Scientist: The target is a ribonuclease H from the candidate bacterial phyla, possibly a single domain of it. Enzymes of this family cut the RNA strand of RNA–DNA hybrids.

The target sequence is: MEIVEIFTDGSCKGNPGPGGWAVTILNKGEDKPFAIIHGNTLHTTNNRMEMMAVIEALKYIEKNNLRNKKIILHSDSNLVVQTINLGWKRKKNLDLWCQFDSLNSDLSIEYVWVRGHANNRWNEFTDKIALDEAMRAQKESMKKGQVAQNPEPADQQQLF

The starting design is a 63-residue minibinder: NDEEKEEKLEDIEMDLIEILDNASEFAKDVERGLASKEAIREHIKEAIEELEELLKKYKKVVQ

Predicted structure:
């Protein structure tokens, strides 16, 4: 069976602060990812960026019809992975957990914790992209703070 | 009761894991030379405050 490996990571400059997230997707055994997805948010937290990366990975799986593959998703967020695998009660970031649960209900994904700094090539690759996005958000936040007294609303998903 | 006590202990476990995840993320900034002395001291202060709150929760559950 063809196996798809996904590596997710989030980064935040301060907590709260500017943040970034990244997703790297590859076929197991190949030396090159076939998708790299990333983004940023001007005001967020570490845990929200880790969750956003997972959510965006699930959106990619659905959009690109990858659900028929065996999928292993790696995250270095112990809180996120254990909350999913052990069924812990959602207490914070309920908006993101709602999105995750909706997307995950139609998927069969193995969620695996990757210890940070454990010399995993793709985890380190993904981490650097998330950090770069966090630094971009940091620059953007500083520019808006210098120009506007009331910063524009962050690029958050609109929830009501 | 025992189910309520177990749920509260799980809550404490989740809180502790979150503190550790945040510390790991901050450690990345330190490793990369992106954290000032002041930022390190602020992180330590915030972590201590979170741990003090966690200890209060734990004491309520186990006396």

What is the site like?

Colleague: The target offers an acidic cluster of D9, E50, D76 and D127, with a loop from K13 to P16 nearby. Further along come S77, N78, the hydrophobic L79 and W88, and a basic stretch with K89, K91 and K92. The binder lays its first helix across this surface. All structures and effects on binding here are computed, reflecting how a structure predictor judges the interface, and none is measured.

Scientist: What happens in the first trial, with E13→N in the binder's first helix?

Colleague: It ranks better and becomes the parent sequence, the design on which further mutations are built. Glutamate and asparagine both only graze the target's W88, and binder E7 loses its salt bridge to target K89. The mutation removes a negative charge, but the contacts don't explain the gain.

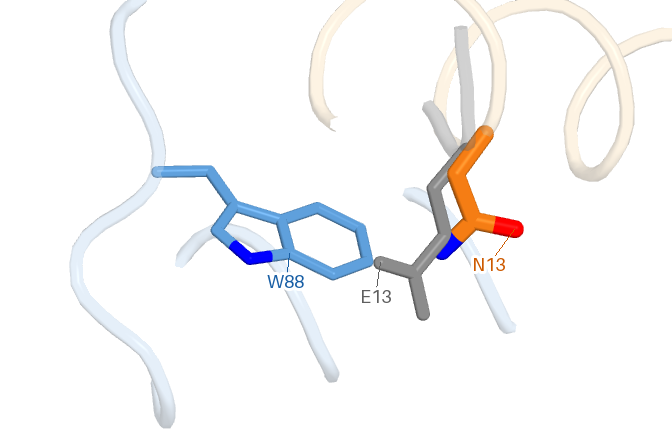
Binder mutation E13→N beside target W88, with the old side chain in gray, the new one in orange and the target's residues in blue. Dashes in these pictures mark polar contacts in a single prediction; the discussion ignores those that don't recur across predictions.

Scientist: What about D29→S, further along that helix?

Colleague: Computed binding goes down sharply, so D29 stays. The aspartate forms a salt bridge with the target's K13, and with serine the binder cannot be placed reliably. A short, neutral side chain cannot replace that charge pair, which suggests the bridge helps anchor this end of the helix.

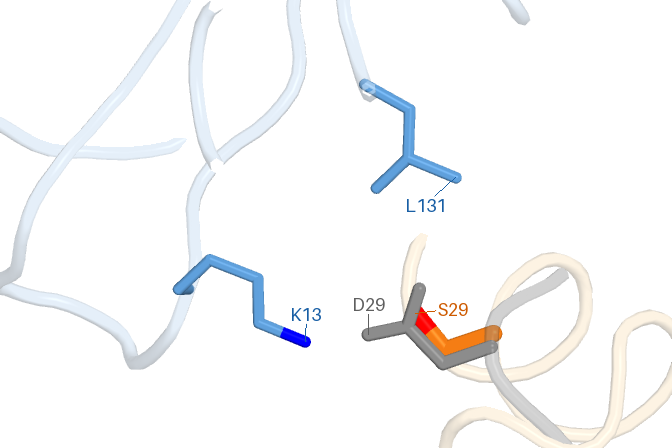
Binder mutation D29→S with target K13 and L131.

Scientist: How does E25→V fare?

Colleague: It is expected to be a much weaker binder and is dropped. Binder E25 rests against target N46, close to the like charges of D9, E50 and D127. Valine removes that repulsion, yet no dependable binding arrangement emerges. Perhaps a hydrophobic side chain keeps water from these polar groups while offering them no partner in return.

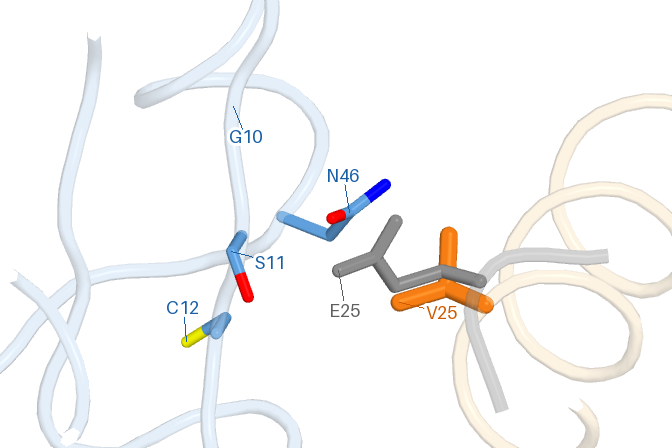
Binder mutation E25→V with target G10, S11, C12 and N46.

Scientist: And reversing a charge with E31→K?

Colleague: The ranking hardly moves, and the parent sequence is kept. Binder E31 hydrogen-bonds to the target's H117, whereas lysine finds no lasting partner. That bond appears to be dispensable.

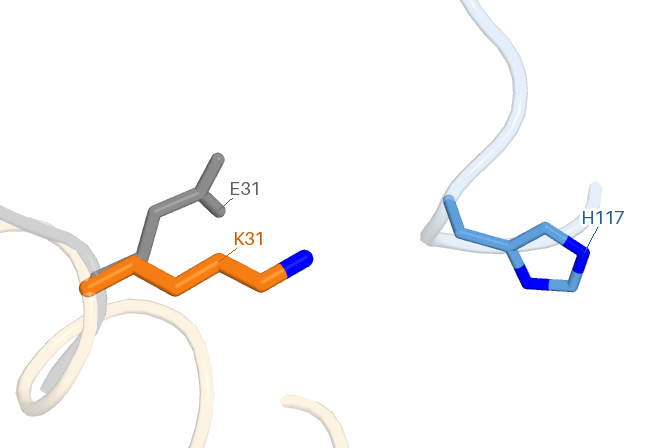
Binder mutation E31→K with target H117.

Scientist: The next trial combines D11→G + E18→S + D21→L, all in the first helix. What is predicted?

Colleague: The predicted effect is strongly negative, and none of them is carried forward. In the parent sequence, binder D11 lies against target K91, while E18 touches target L79 and pairs with K92. Binder D21 hydrogen-bonds to target S77 and to the backbone of N78 and L79. The variant has no trustworthy placement on the target. Three carboxylates go at once, and glycine may also loosen the helix, so this trial cannot assign the loss to any one mutation.

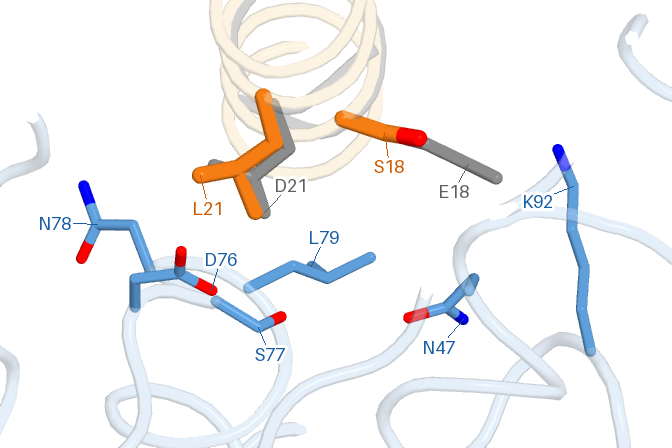
Binder mutations D21→L + E18→S, laid onto the earlier design's pose, with target N47, D76, S77, N78, L79 and K92.

Scientist: What does E46→K do in the binder's second helix?

Colleague: Computed binding goes up, and this becomes the parent sequence. The glutamate has no consistent contact with the target, but lysine hydrogen-bonds to the backbone of target N15. Its long side chain ends in an amine that can donate a hydrogen bond to a backbone carbonyl, which glutamate cannot. That plausibly gives the second helix its own hold on the loop.

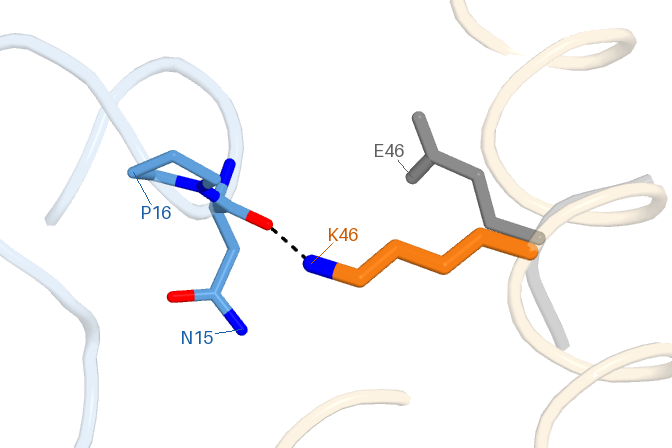
Binder mutation E46→K with target N15 and P16.

Scientist: Back in the first helix, what comes of E25→K?

Colleague: This variant is expected to be a stronger binder, and K25 joins the parent sequence. Glutamate here faces the target's acidic D9, E50, D76 and D127. Lysine forms salt bridges with D9, E50 and D76 and a hydrogen bond to the backbone of target G10, although binder D21 loses its hydrogen bond to target S77. Taken with the valine result, this suggests that the pocket tolerates a long polar side chain and prefers one whose charge complements its own.

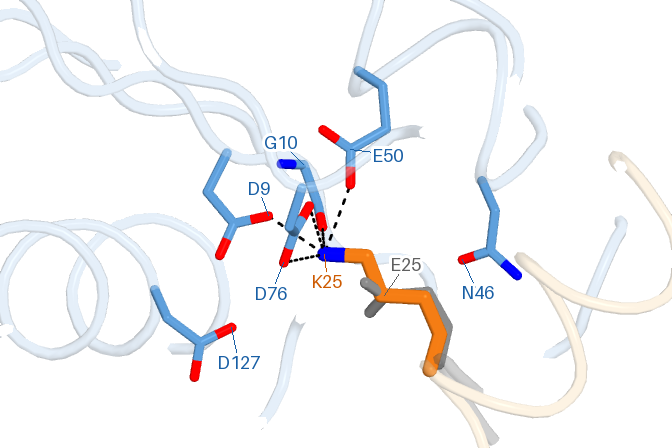
Binder mutation E25→K with target D9, G10, N46, E50, D76 and D127.

Scientist: How does I17→T compare?

Colleague: It ranks about the same, so the parent sequence is unchanged. Threonine sits against target N78, L79 and W88, just as isoleucine does. Both branch at the beta carbon, which may let the smaller residue fill the same role. Elsewhere, binder E10 loses a hydrogen bond to target W88 and binder M14 loses touch with L79, at no evident net cost.

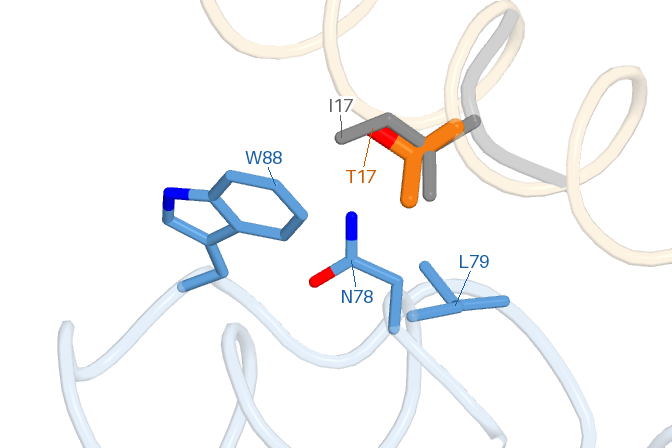
Binder mutation I17→T with target N78, L79 and W88.

Scientist: What about K37→R in the second helix?

Colleague: The predicted effect is neutral, and it isn't adopted. The swap preserves the positive charge, and neither side chain engages the target consistently.

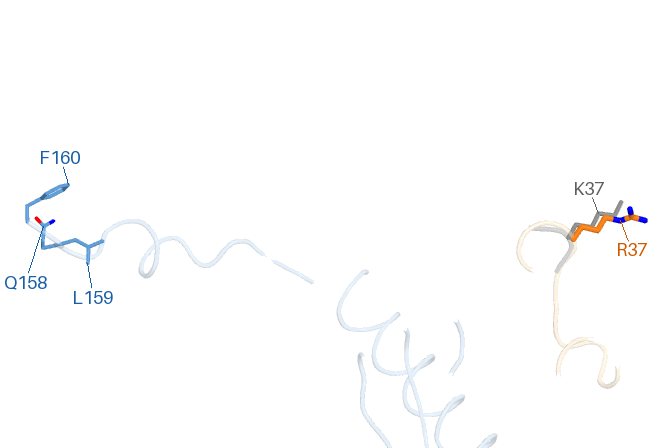
Binder mutation K37→R with target Q158, L159 and F160.

Scientist: And K37→L at the same position?

Colleague: Computed binding again holds level, so K37 remains. Leucine finds no stable partner either, and the hydrogen bond from binder E10 to target W88 disappears. Since charged and hydrophobic residues fare alike, position 37 probably contributes little to the interface.

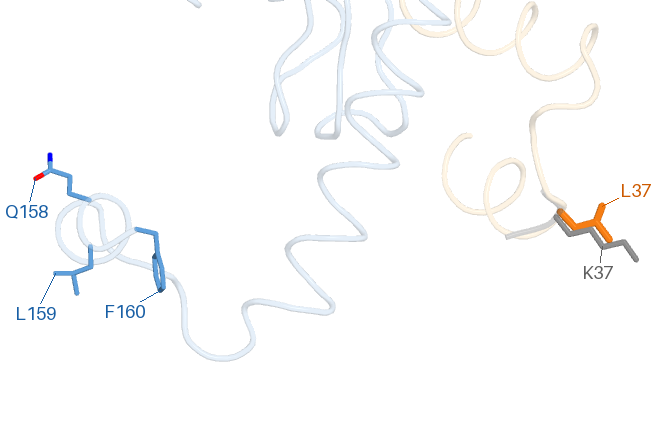
Binder mutation K37→L with target Q158, L159 and F160.

Scientist: What is the outcome of M14→I + I17→T + N22→Y, in the first helix?

Colleague: The combination ranks better, and all three enter the parent sequence. Binder M14 touches target L79 and W88, whereas I14 lies against W88, K89 and K91. T17 keeps the same neighbours as isoleucine. Binder N22 hydrogen-bonds to target N46, while the larger Y22 rests against G14, N15 and N46 and hydrogen-bonds to the G14 backbone. Binder D21 also regains its bond to target S77, and binder E10 gives up its hydrogen bond and close packing with W88.

Tyrosine's broad ring and polar tip could suit the loop, and isoleucine could suit the tryptophan and the lysines' hydrocarbon stems. I17→T makes no clear difference alone, but the other two are never tried separately, so the credit belongs to the set.

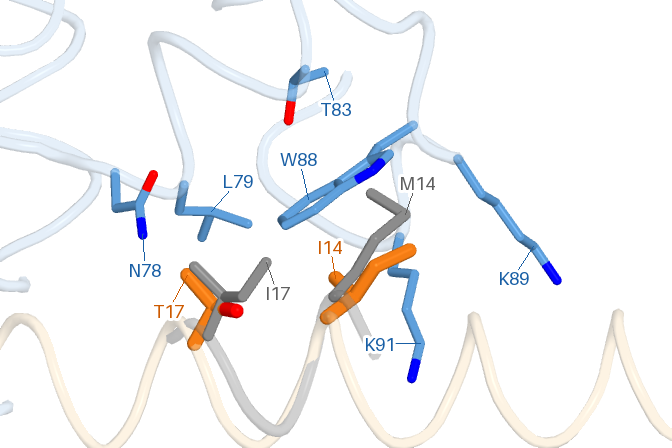
Binder mutations M14→I + I17→T with target N78, L79, T83, W88, K89 and K91.

Scientist: What follows from K28→S?

Colleague: There is no appreciable change in computed binding, and K28 is retained. In this parent sequence the lysine only brushes target H117, E124 and D127. Serine nestles against H117 and hydrogen-bonds to it, and a backbone hydrogen bond appears between binder L34 and target K13. Added contacts evidently need not raise the ranking.

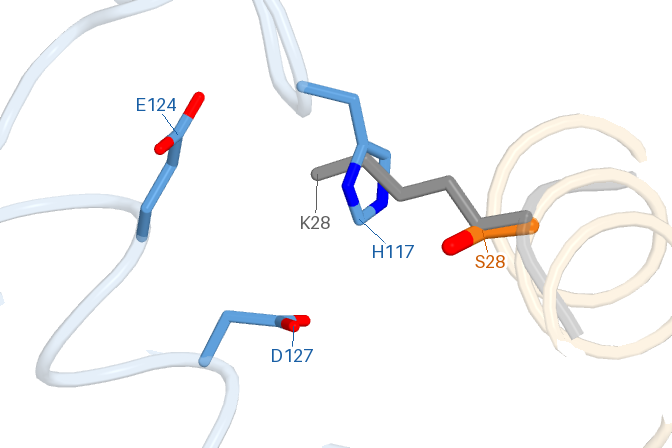
Binder mutation K28→S with target H117, E124 and D127.

Scientist: How about K25→E + K46→E + K57→E, spanning both helices?

Colleague: That design is expected to be a weaker binder, so the lysines stay. Binder position 25 trades its salt bridges for like-charge proximity to target D9, E50 and D127, though it hydrogen-bonds to S11. Binder position 46 loses its bond to the target's N15 backbone. On the other hand, E57 removes a positive charge near target K91, and salt bridges appear from binder D11 to target K89 and from binder K28 to target D9. Undoing two individually favorable mutations probably explains the decline, and the effect of K57→E alone remains unknown.

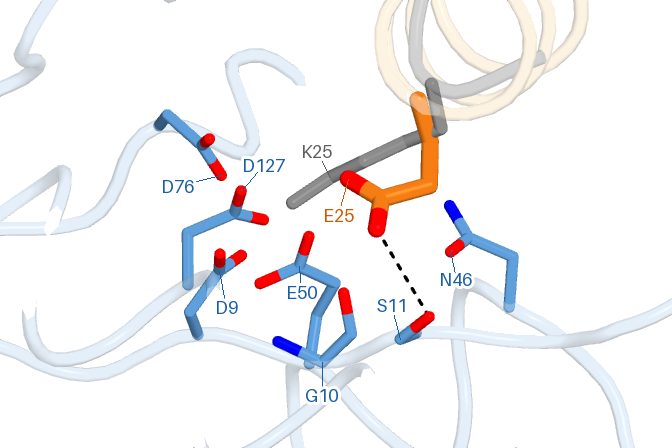
Binder mutation K25→E with target D9, G10, S11, N46, E50, D76 and D127.

Scientist: Where does T17→L land?

Colleague: It ranks worse and is set aside. Threonine touches target N78, L79 and W88, while leucine keeps only L79 and W88. Binder I14 also loses contact with target K89, and binder D21 no longer fits closely against N78. Isoleucine and threonine fare alike here, so shape seems to matter more than hydrophobicity. Leucine branches further from the backbone and may shift how the helix sits.

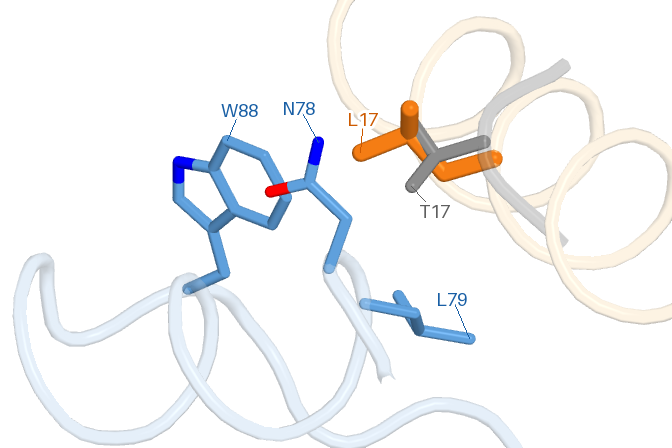
Binder mutation T17→L with target N78, L79 and W88.

Scientist: What does E10→Q do, earlier in that helix?

Colleague: It leaves the ranking essentially unchanged and isn't kept. Binder E10 now only skims target W88 and K89, and glutamine only skims W88. The negative charge seems to add little here.

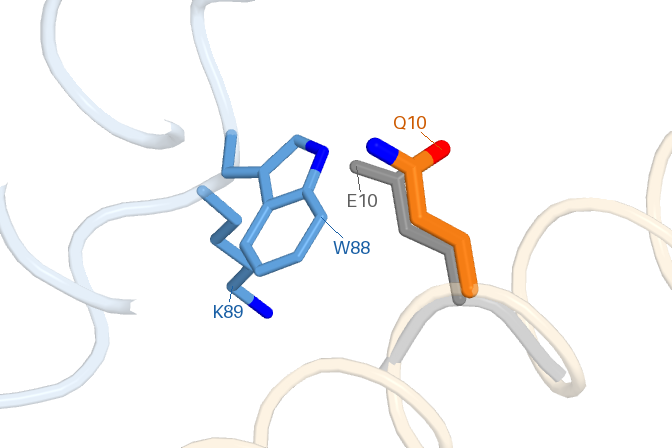
Binder mutation E10→Q with target W88 and K89.

Scientist: And D21→L on its own?

Colleague: The predicted effect is negative, so the parent sequence keeps D21. Leucine still touches target S77, but its side chain cannot make aspartate's hydrogen bonds to S77 and the backbone of N78 and L79. Binder T17 also loses contact with N78. A small carboxylate probably suits this spot because it can accept bonds from both a hydroxyl and backbone amides. The drop is smaller than for the triple mutation containing D21→L, though the parent sequences differ.

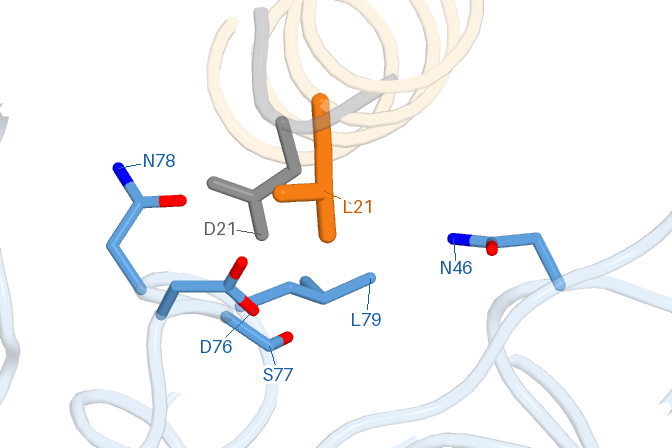
Binder mutation D21→L with target N46, D76, S77, N78 and L79.

Scientist: What is predicted for E10→D?

Colleague: Computed binding stays about level, and E10 remains. The shorter aspartate loses even the faint contact with target W88 and K89, while binder R32 comes to rest against target L131. As with glutamine, position 10 looks peripheral.

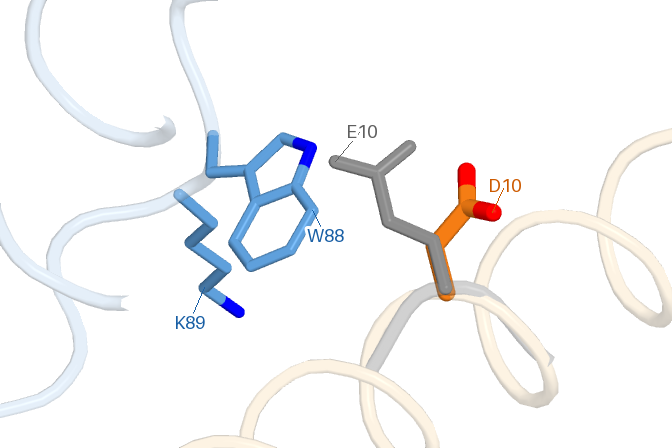
Binder mutation E10→D with target W88 and K89.

Scientist: Which design is best overall?

Colleague: The one carrying E13→N + M14→I + I17→T + N22→Y + E25→K + E46→K. It ranks far better than the starting design, and its interface is predicted with confidence.

Its sequence is: NDEEKEEKLEDINIDLTEILDYASKFAKDVERGLASKEAIREHIKKAIEELEELLKKYKKVVQ

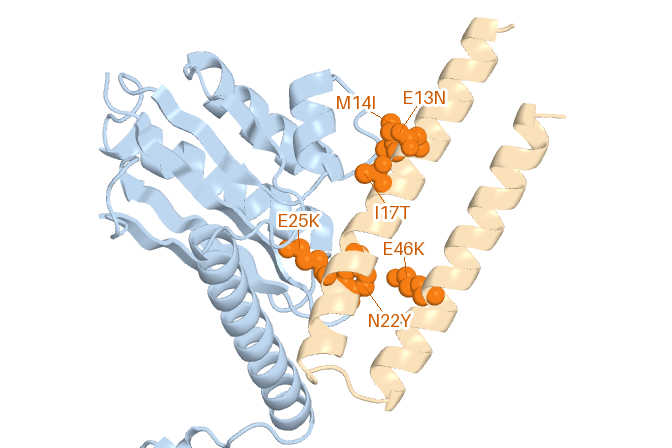
The whole final complex, with the target in pale blue, the binder in pale orange and the side chains that differ from the start as orange spheres.

Scientist: So what does this target want from a binder?

Colleague: The predictions favor a helix that matches each patch in turn. At its centre, they favor lysine at binder position 25 for the target's acidic cluster and aspartate at 21 for target S77 and the adjoining backbone. Aspartate at 29 pairs with target K13, and lysine at 46 lets the second helix reach the target's N15 backbone. Near target W88, a beta-branched residue suits position 17. Isoleucine at 14 and tyrosine at 22 are favored as part of a set with T17.

The modelled interface also has salt bridges from binder D11 and D15 to target K91, from E18 to target K92, and from R32 to target E124 and D127, though no trial isolates them. Binder positions 10, 28, 31 and 37 tolerate the substitutions tried. The predictions argue against valine or a return to glutamate at 25, leucine at 17 or 21, and replacing the charge at 29 with serine.